# Substitutions in a minibinder for an IrrE N-terminal-like domain

The target is an IrrE N-terminal-like domain-containing protein from *Aneurinibacillus thermoaerophilus*, and the sequence used may represent only one of its domains.

Target sequence: MDIEQQVKKLVKKYNTICPFELADYVKVHVRYCDLPANVFGLYKRVNKQSFIVLNQNHNYIIQRFTCAHELGHRFLHRALGYFFIEEHTLFQPGRYEREANHFAVMLLTHNAEMIEGETIEQFYARHGIPKEIIGKI

Its site was built mainly of strands and loops. It included a hydrophobic surface around Leu35, Pro36, Leu42 and Phe83, the charged residues Arg31, Asp34 and Lys44, and a helical edge at Arg95 and Tyr96. The 89-residue binder met it through an N-terminal loop, its first and third helices, and the loop before the third.

Starting binder sequence: QSKSYSPETEKAFKNAVRVFRKFTEFLENGENKETLEEIKKEAKEVKKELEEALEKGNGKNAEALKLAISIVEDVLEILDEIEKEKFNN

Computed backbone of the complex, before any changes:
Amino acid sequence: MDIEQQVKKLVKKYNTICPFELADYVKVHVRYCDLPANVFGLYKRVNKQSFIVLNQNHNYIIQRFTCAHELGHRFLHRALGYFFIEEHTLFQPGRYEREANHFAVMLLTHNAEMIEGETIEQFYARHGIPKEIIGKI
Amino acid sequence: QSKSYSPETEKAFKNAVRVFRKFTEFLENGENKETLEEIKKEAKEVKKELEEALEKGNGKNAEALKLAISIVEDVLEILDEIEKEKFNN
């Protein structure tokens, strides 16, 4: 099942595109911590409980996307932990981070369509995809 | 924007992120023994840094630090398994 189809299934099941609501439905604990500015958040599974930690110093748009990104790790990746960081270089993120970004974008833009004349960047921006991520999807 | 964490905690998290990035790139781009040994060495150093930050922090950021330590421990376990499977002969 590809990432888009998995997102469609999840949205149908839980009737939400809100990553905070989805986390609650799937028993993922969301926490806020003071982290370095270039760390958006982290995901970790400990003793069969899953945690998302969001950087409390970031704005809501970044926190919401980060929550969706970390849920991508929860659903797509069997590894038990991930860091999500702001990339400071021109290098593309690795595969696992790209897949988590893809999951987050599919969730937040679920059933949305571009408006005539709109660029993909404008479409992502009005759906709460941070500028910091748009060039790396 | 306000910084409420110590320089030691900031350093430990930055190093953990750097090691984790090297680990994921190692998994994707080619699993050679020299790179594996380098990442293991760095991960052990970072684990110690995170543990020291946790100990000195009086409980501040403790949950995040414990989770970061657990992620680095997972990296070390996975690298040990890869080393056994691919390079231990």

Every structure and outcome here was computed, and none rests on a binding measurement. Each round was compared with the best design so far, called the current lead.

## Round 1: Tyr5 to Trp

Tyr5, in the binder's N-terminal loop, lay against the target's Asp34, Leu35 and Pro36. Replacing it with Trp was predicted to be advantageous, and the variant became the current lead.

Trp5 kept those contacts and added a hydrogen bond to Asp34, although the binder's Arg21 lost its salt bridge to target Glu87. The indole probably suited this spot by combining a broad face for packing with a hydrogen-bond donor.

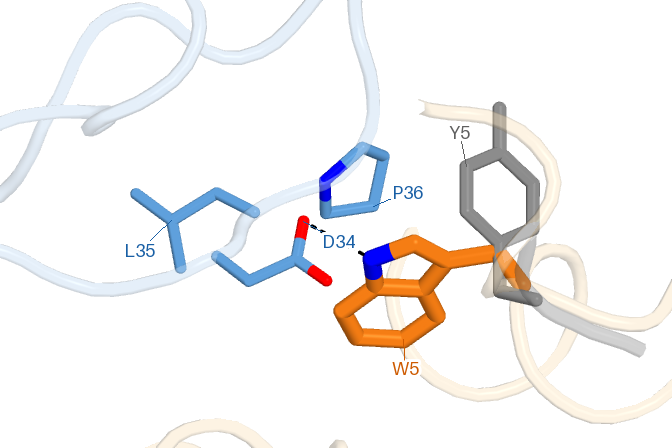
Tyr5 to Trp beside target Asp34, Leu35 and Pro36, with the old binder laid onto the new pose (old side chain gray, new orange, target residues blue). Each close-up shows one of several predicted models, with close polar atoms joined by dashes; the text goes by what most predictions agree on, which may be fewer bonds.

## Round 2: Trp5 to Tyr and Lys14 to Arg

Binder Trp5, the hydrogen-bond partner of target Asp34, returned to Tyr, while Lys14 in the first helix, which grazed target Pro36 and Asn38, became Arg. The pair ranked worse and was dropped.

The hydrogen bond disappeared, and Arg14 only brushed Asn38. Losing Trp could explain the result, given round 1, but the effect of Arg14 was not isolated.

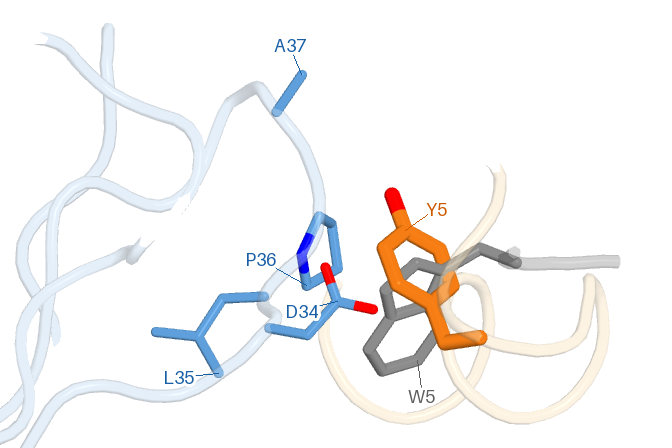
Trp5 to Tyr, with target Asp34, Leu35, Pro36 and Ala37.

## Round 3: Phe13 to Tyr

Phe13, in the binder's first helix, rested on the target's Leu35, Pro36 and Val39. The calculation disfavored Tyr, so Phe stayed.

Tyr13 reached target Phe83 but left Leu35, and binder Glu10 lost contact with Pro36. The added hydroxyl may have fitted poorly into this nonpolar patch.

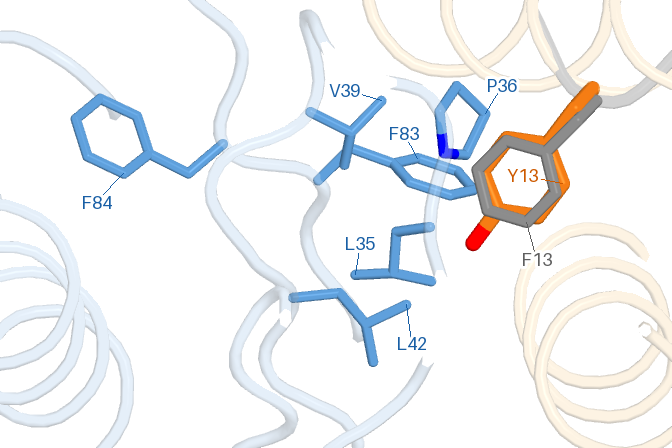
Phe13 to Tyr, with target Leu35, Pro36, Val39, Leu42, Phe83 and Phe84.

## Round 4: Val17 to Gly

One helical turn along, binder Val17 made only glancing contact with target Val39. Predicted affinity decreased with Gly, and Val was retained.

Gly17 skimmed target Phe83 and Ile85, and the binder shifted. Some contacts formed, but hydrogen bonds to target Lys44 and the Arg95 backbone were lost. Gly leaves empty space and destabilizes helices, either of which might have unsettled the pose.

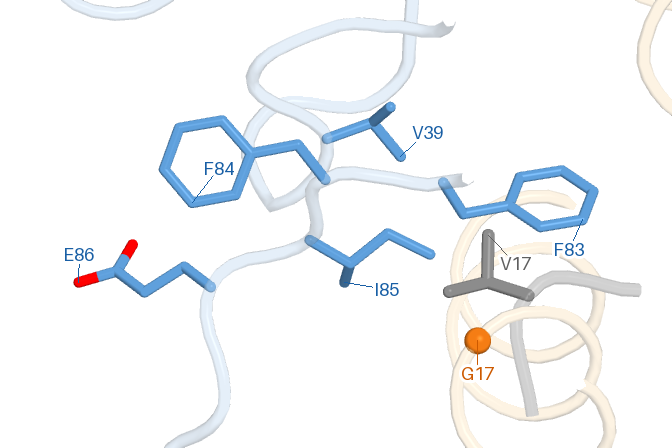
Val17 to Gly, with target Val39, Phe83, Phe84, Ile85 and Glu86.

## Round 5: Leu67 to Arg

Leu67, in the binder's third helix, packed against target Lys44 and Val53. Arg was predicted to be severely damaging and was discarded.

No reliable pose emerged. A polar, charged group was presumably a poor replacement on this nonpolar contact, especially beside the positive Lys44.

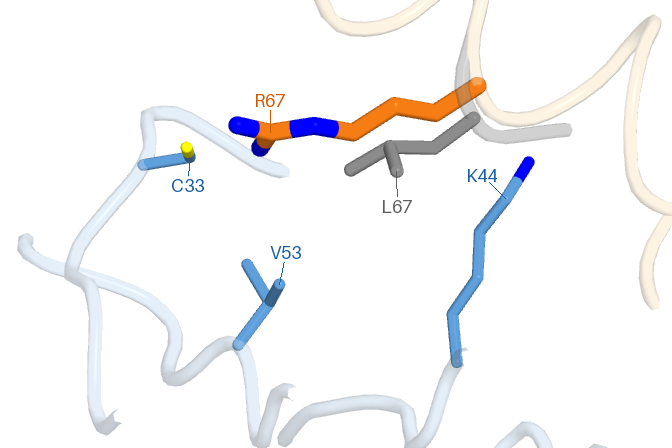
Leu67 to Arg, with target Cys33, Lys44 and Val53.

## Round 6: Ile71 to Val

Ile71, also in the binder's third helix, touched target Leu42. Val was predicted to be tolerated, without a clear gain, so the current lead kept Ile.

Val71 packed on target Lys44 and Phe83 instead, while binder Glu63 lost its salt bridge to target Arg31. The smaller hydrophobic side chain apparently found comparable packing.

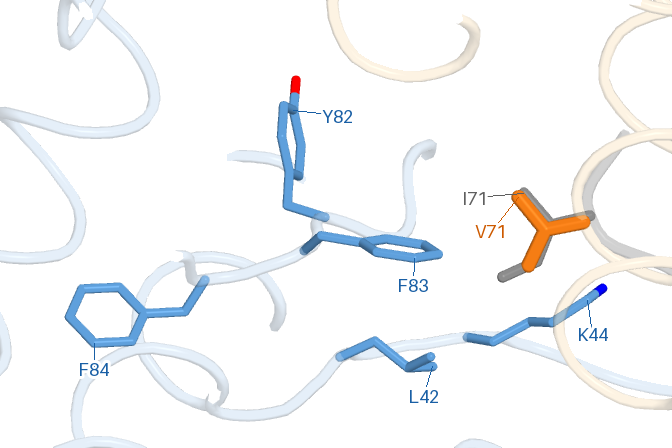
Ile71 to Val, with target Leu42, Lys44, Tyr82, Phe83 and Phe84.

## Round 7: Glu63 to Tyr

Near the start of the third helix, binder Glu63 paired with target Arg31 and leaned on Cys33. Tyr was computed to be unfavorable and was not adopted.

The variant's placement was uncertain. Tyr could not form the salt bridge, but round 6 had lost it without cost, so the ring's bulk may also have mattered.

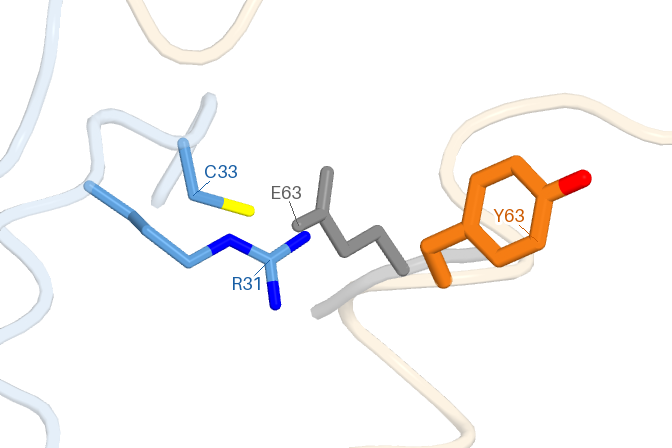
Glu63 to Tyr near target Arg31 and Cys33, with the variant laid onto the earlier design's pose.

## Round 8: Val17 to Trp

Binder Val17, with its light touch on target Val39, was next exchanged for Trp. This ranked worse than the current lead and was set aside.

Trp17 packed on target Phe83, Phe84 and Glu86, while the salt bridge between binder Glu63 and target Arg31 was lost. Added contact brought no benefit, perhaps because the large ring disturbed the fit elsewhere.

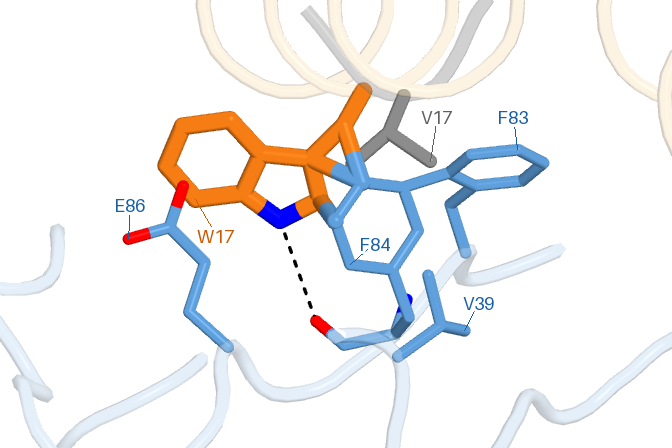
Val17 to Trp, with target Val39, Phe83, Phe84 and Glu86.

## Round 9: Phe13 to Gly

This substitution removed the binder ring that covered target Leu35, Pro36 and Val39. Predicted affinity fell sharply, and Phe13 remained.

The variant could not be placed with confidence. Gly probably left the hydrophobic patch uncovered and may also have weakened the helix.

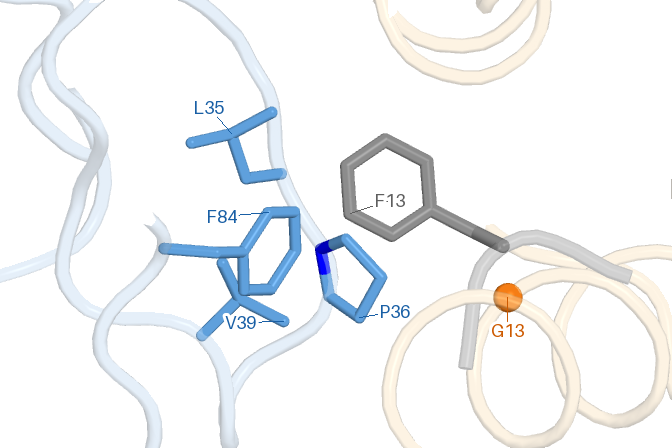
Phe13 to Gly, with target Leu35, Pro36, Val39 and Phe84.

## Round 10: Leu67 to Gln

Binder Leu67, seated against target Lys44 and Val53, was changed to the neutral, polar Gln. The calculation strongly disfavored it, leaving Leu in place.

No dependable pose was found. Since Gln and Arg both fared badly, the likely problem was lost hydrophobic packing, beyond any charge repulsion.

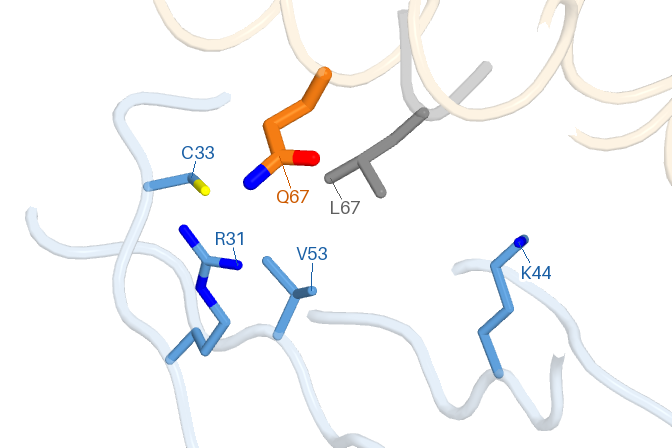
Leu67 to Gln, with target Arg31, Cys33, Lys44 and Val53.

## Round 11: Phe13 to Arg

Arg took the place of the binder's Phe13 over target Leu35, Pro36 and Val39. The variant ranked far worse and was rejected.

Its pose was unreliable. Together with Tyr and Gly, this suggested that the patch needed a side chain both large and nonpolar.

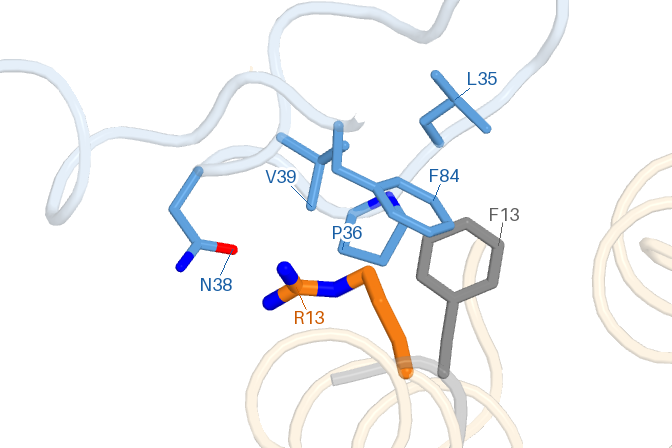
Phe13 to Arg near target Leu35, Pro36, Asn38, Val39 and Phe84, with the variant laid onto the earlier design's pose.

## Round 12: Thr9 to Ala

Thr9, early in the binder's first helix, had no consistent contact with the target. Ala was computed to be favorable and joined Trp5 in the current lead.

Ala9 also stayed clear of the target, though binder Asn61 gained a hydrogen bond to target Asp34. The effect was probably indirect, perhaps reflecting Ala's greater helix propensity.

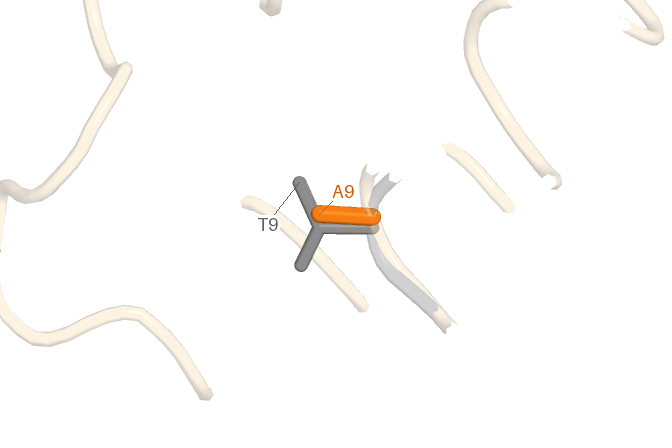
Thr9 to Ala, with no target residue close enough to be drawn.

## Round 13: Val17 to Arg

In the current lead, binder Val17 now packed on target Phe84 and Glu86. Arg was predicted to be highly damaging, and Val was kept.

Despite the nearby acidic Glu86, no convincing pose resulted. With Gly and Trp also disfavored, the position seemed to suit a compact hydrophobic residue.

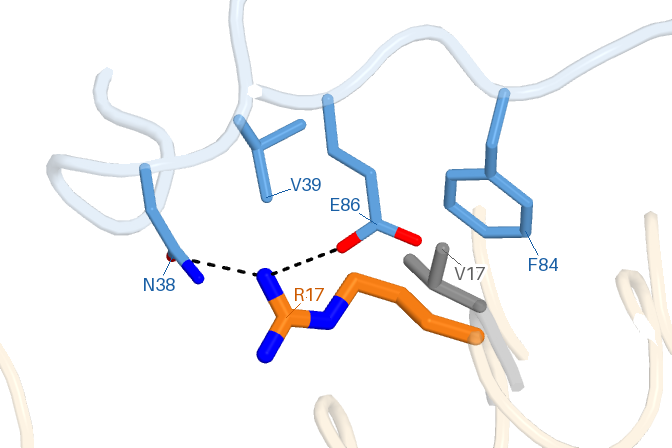
Val17 to Arg, with target Asn38, Val39, Phe84 and Glu86.

## Round 14: Phe20 to Asn

Phe20, in the binder's first helix, lay against target Tyr82, Phe83 and Phe84. Predicted affinity increased with Asn, which was carried forward.

Asn20 only grazed those residues. Binder Asn61 also lost its hydrogen bond to target Asp34, and binder Leu67 its contact with target Lys44. These changes did not explain the gain, although the smaller side chain may have relieved crowding.

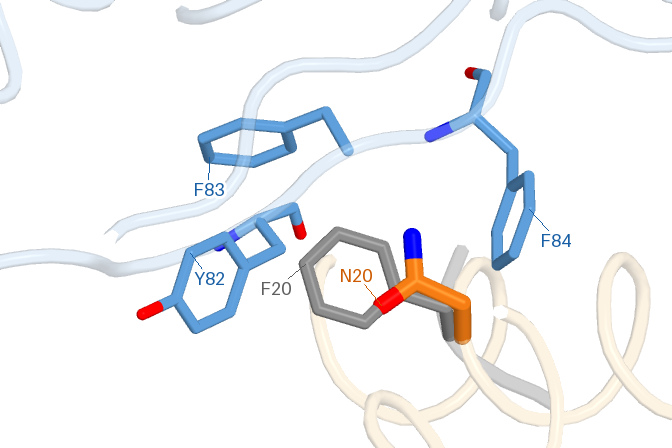
Phe20 to Asn, with target Tyr82, Phe83 and Phe84.

## Round 15: Ala64 to Gly

Ala64, in the binder's third helix, brushed target Cys33, Asp34 and Leu35. Gly ranked about the same, so the current lead was unchanged.

Gly64 made the same faint contacts, suggesting that the methyl group contributed little.

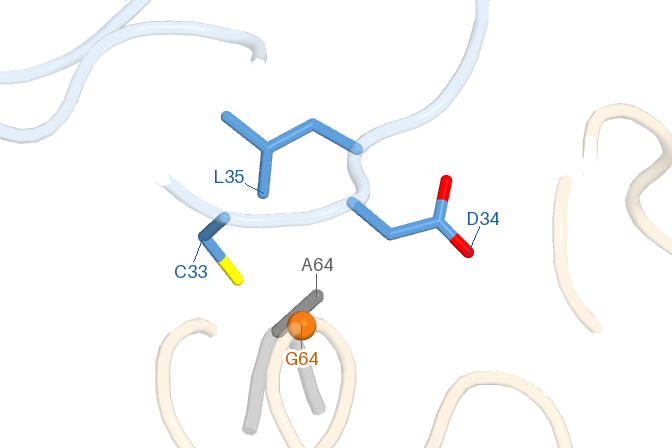
Ala64 to Gly, with target Cys33, Asp34 and Leu35.

## Round 16: Glu49 to Gln and Ala64 to Gly

Glu49, in the binder's second helix, had no steady target contact. It became Gln, while binder Ala64, lightly touching target Cys33 through Leu35, became Gly. The calculation favored the pair, and both entered the current lead.

Neither position changed its contacts. Elsewhere, binder Glu28 gained a salt bridge to target Arg95 and a hydrogen bond to Tyr96, and binder Ile78 reached target Leu80. Because Gly64 alone had been neutral, the gain pointed to Gln49, by itself or with Gly64, through an unexplained indirect effect.

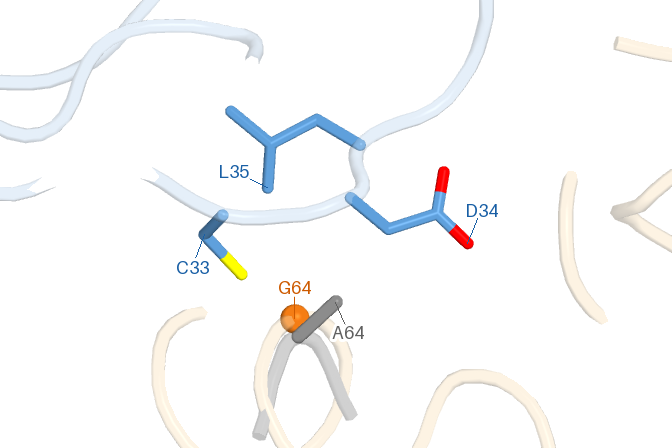
Ala64 to Gly from the paired substitution, with target Cys33, Asp34 and Leu35.

## Round 17: Gln1 to Met

Gln1, at the binder's N-terminus, made no lasting contact with the target. Met was computed to be neutral and was not kept.

Met1 did not engage the target either, which probably explained the lack of effect.

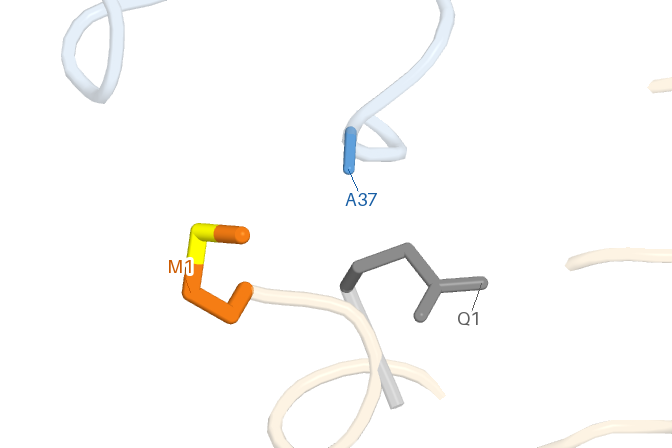
Gln1 to Met, with target Ala37.

## The final design

The best design came from round 16 and combined Tyr5 to Trp, Thr9 to Ala, Phe20 to Asn, Glu49 to Gln and Ala64 to Gly. It ranked far better than the start, and its interface was predicted with confidence.

Final binder sequence: QSKSWSPEAEKAFKNAVRVNRKFTEFLENGENKETLEEIKKEAKEVKKQLEEALEKGNGKNAEGLKLAISIVEDVLEILDEIEKEKFNN

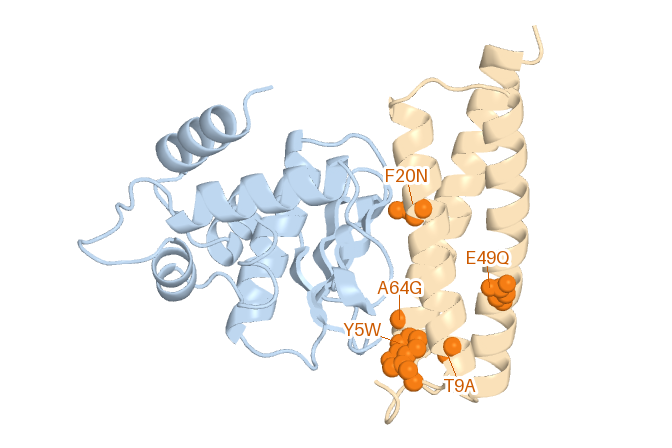
The final complex, with the target pale blue, the binder pale orange and side chains that differ from the start as orange spheres.

## What the target wants from a binder

The predictions favored a hydrophobic center. Binder position 13 called for a large nonpolar ring, with Phe covering target Leu35, Pro36, Val39 and Phe83. Position 67 called for a hydrophobic side chain, with Leu against target Cys33, Leu42 and Val53. Compact Val suited position 17, finally beside target Phe83, Ile85 and Phe91, while position 71 accepted Ile or Val.

Around that center, the calculation preferred Trp at binder position 5, hydrogen-bonded to target Asp34, and Asn over Phe at position 20, where the final model showed a hydrogen bond to the target's Gly81 backbone. Binder Glu28 paired with target Arg95, and binder Ser70 and Asp74 engaged target Lys44, though these positions were never varied. Away from the interface, Ala9 was favored, as was Gln49 alongside Gly64.

The predictions argued against polar residues at binder positions 13 and 67, Gly at 13 or 17, Trp or Arg at 17, and Tyr in place of Glu63.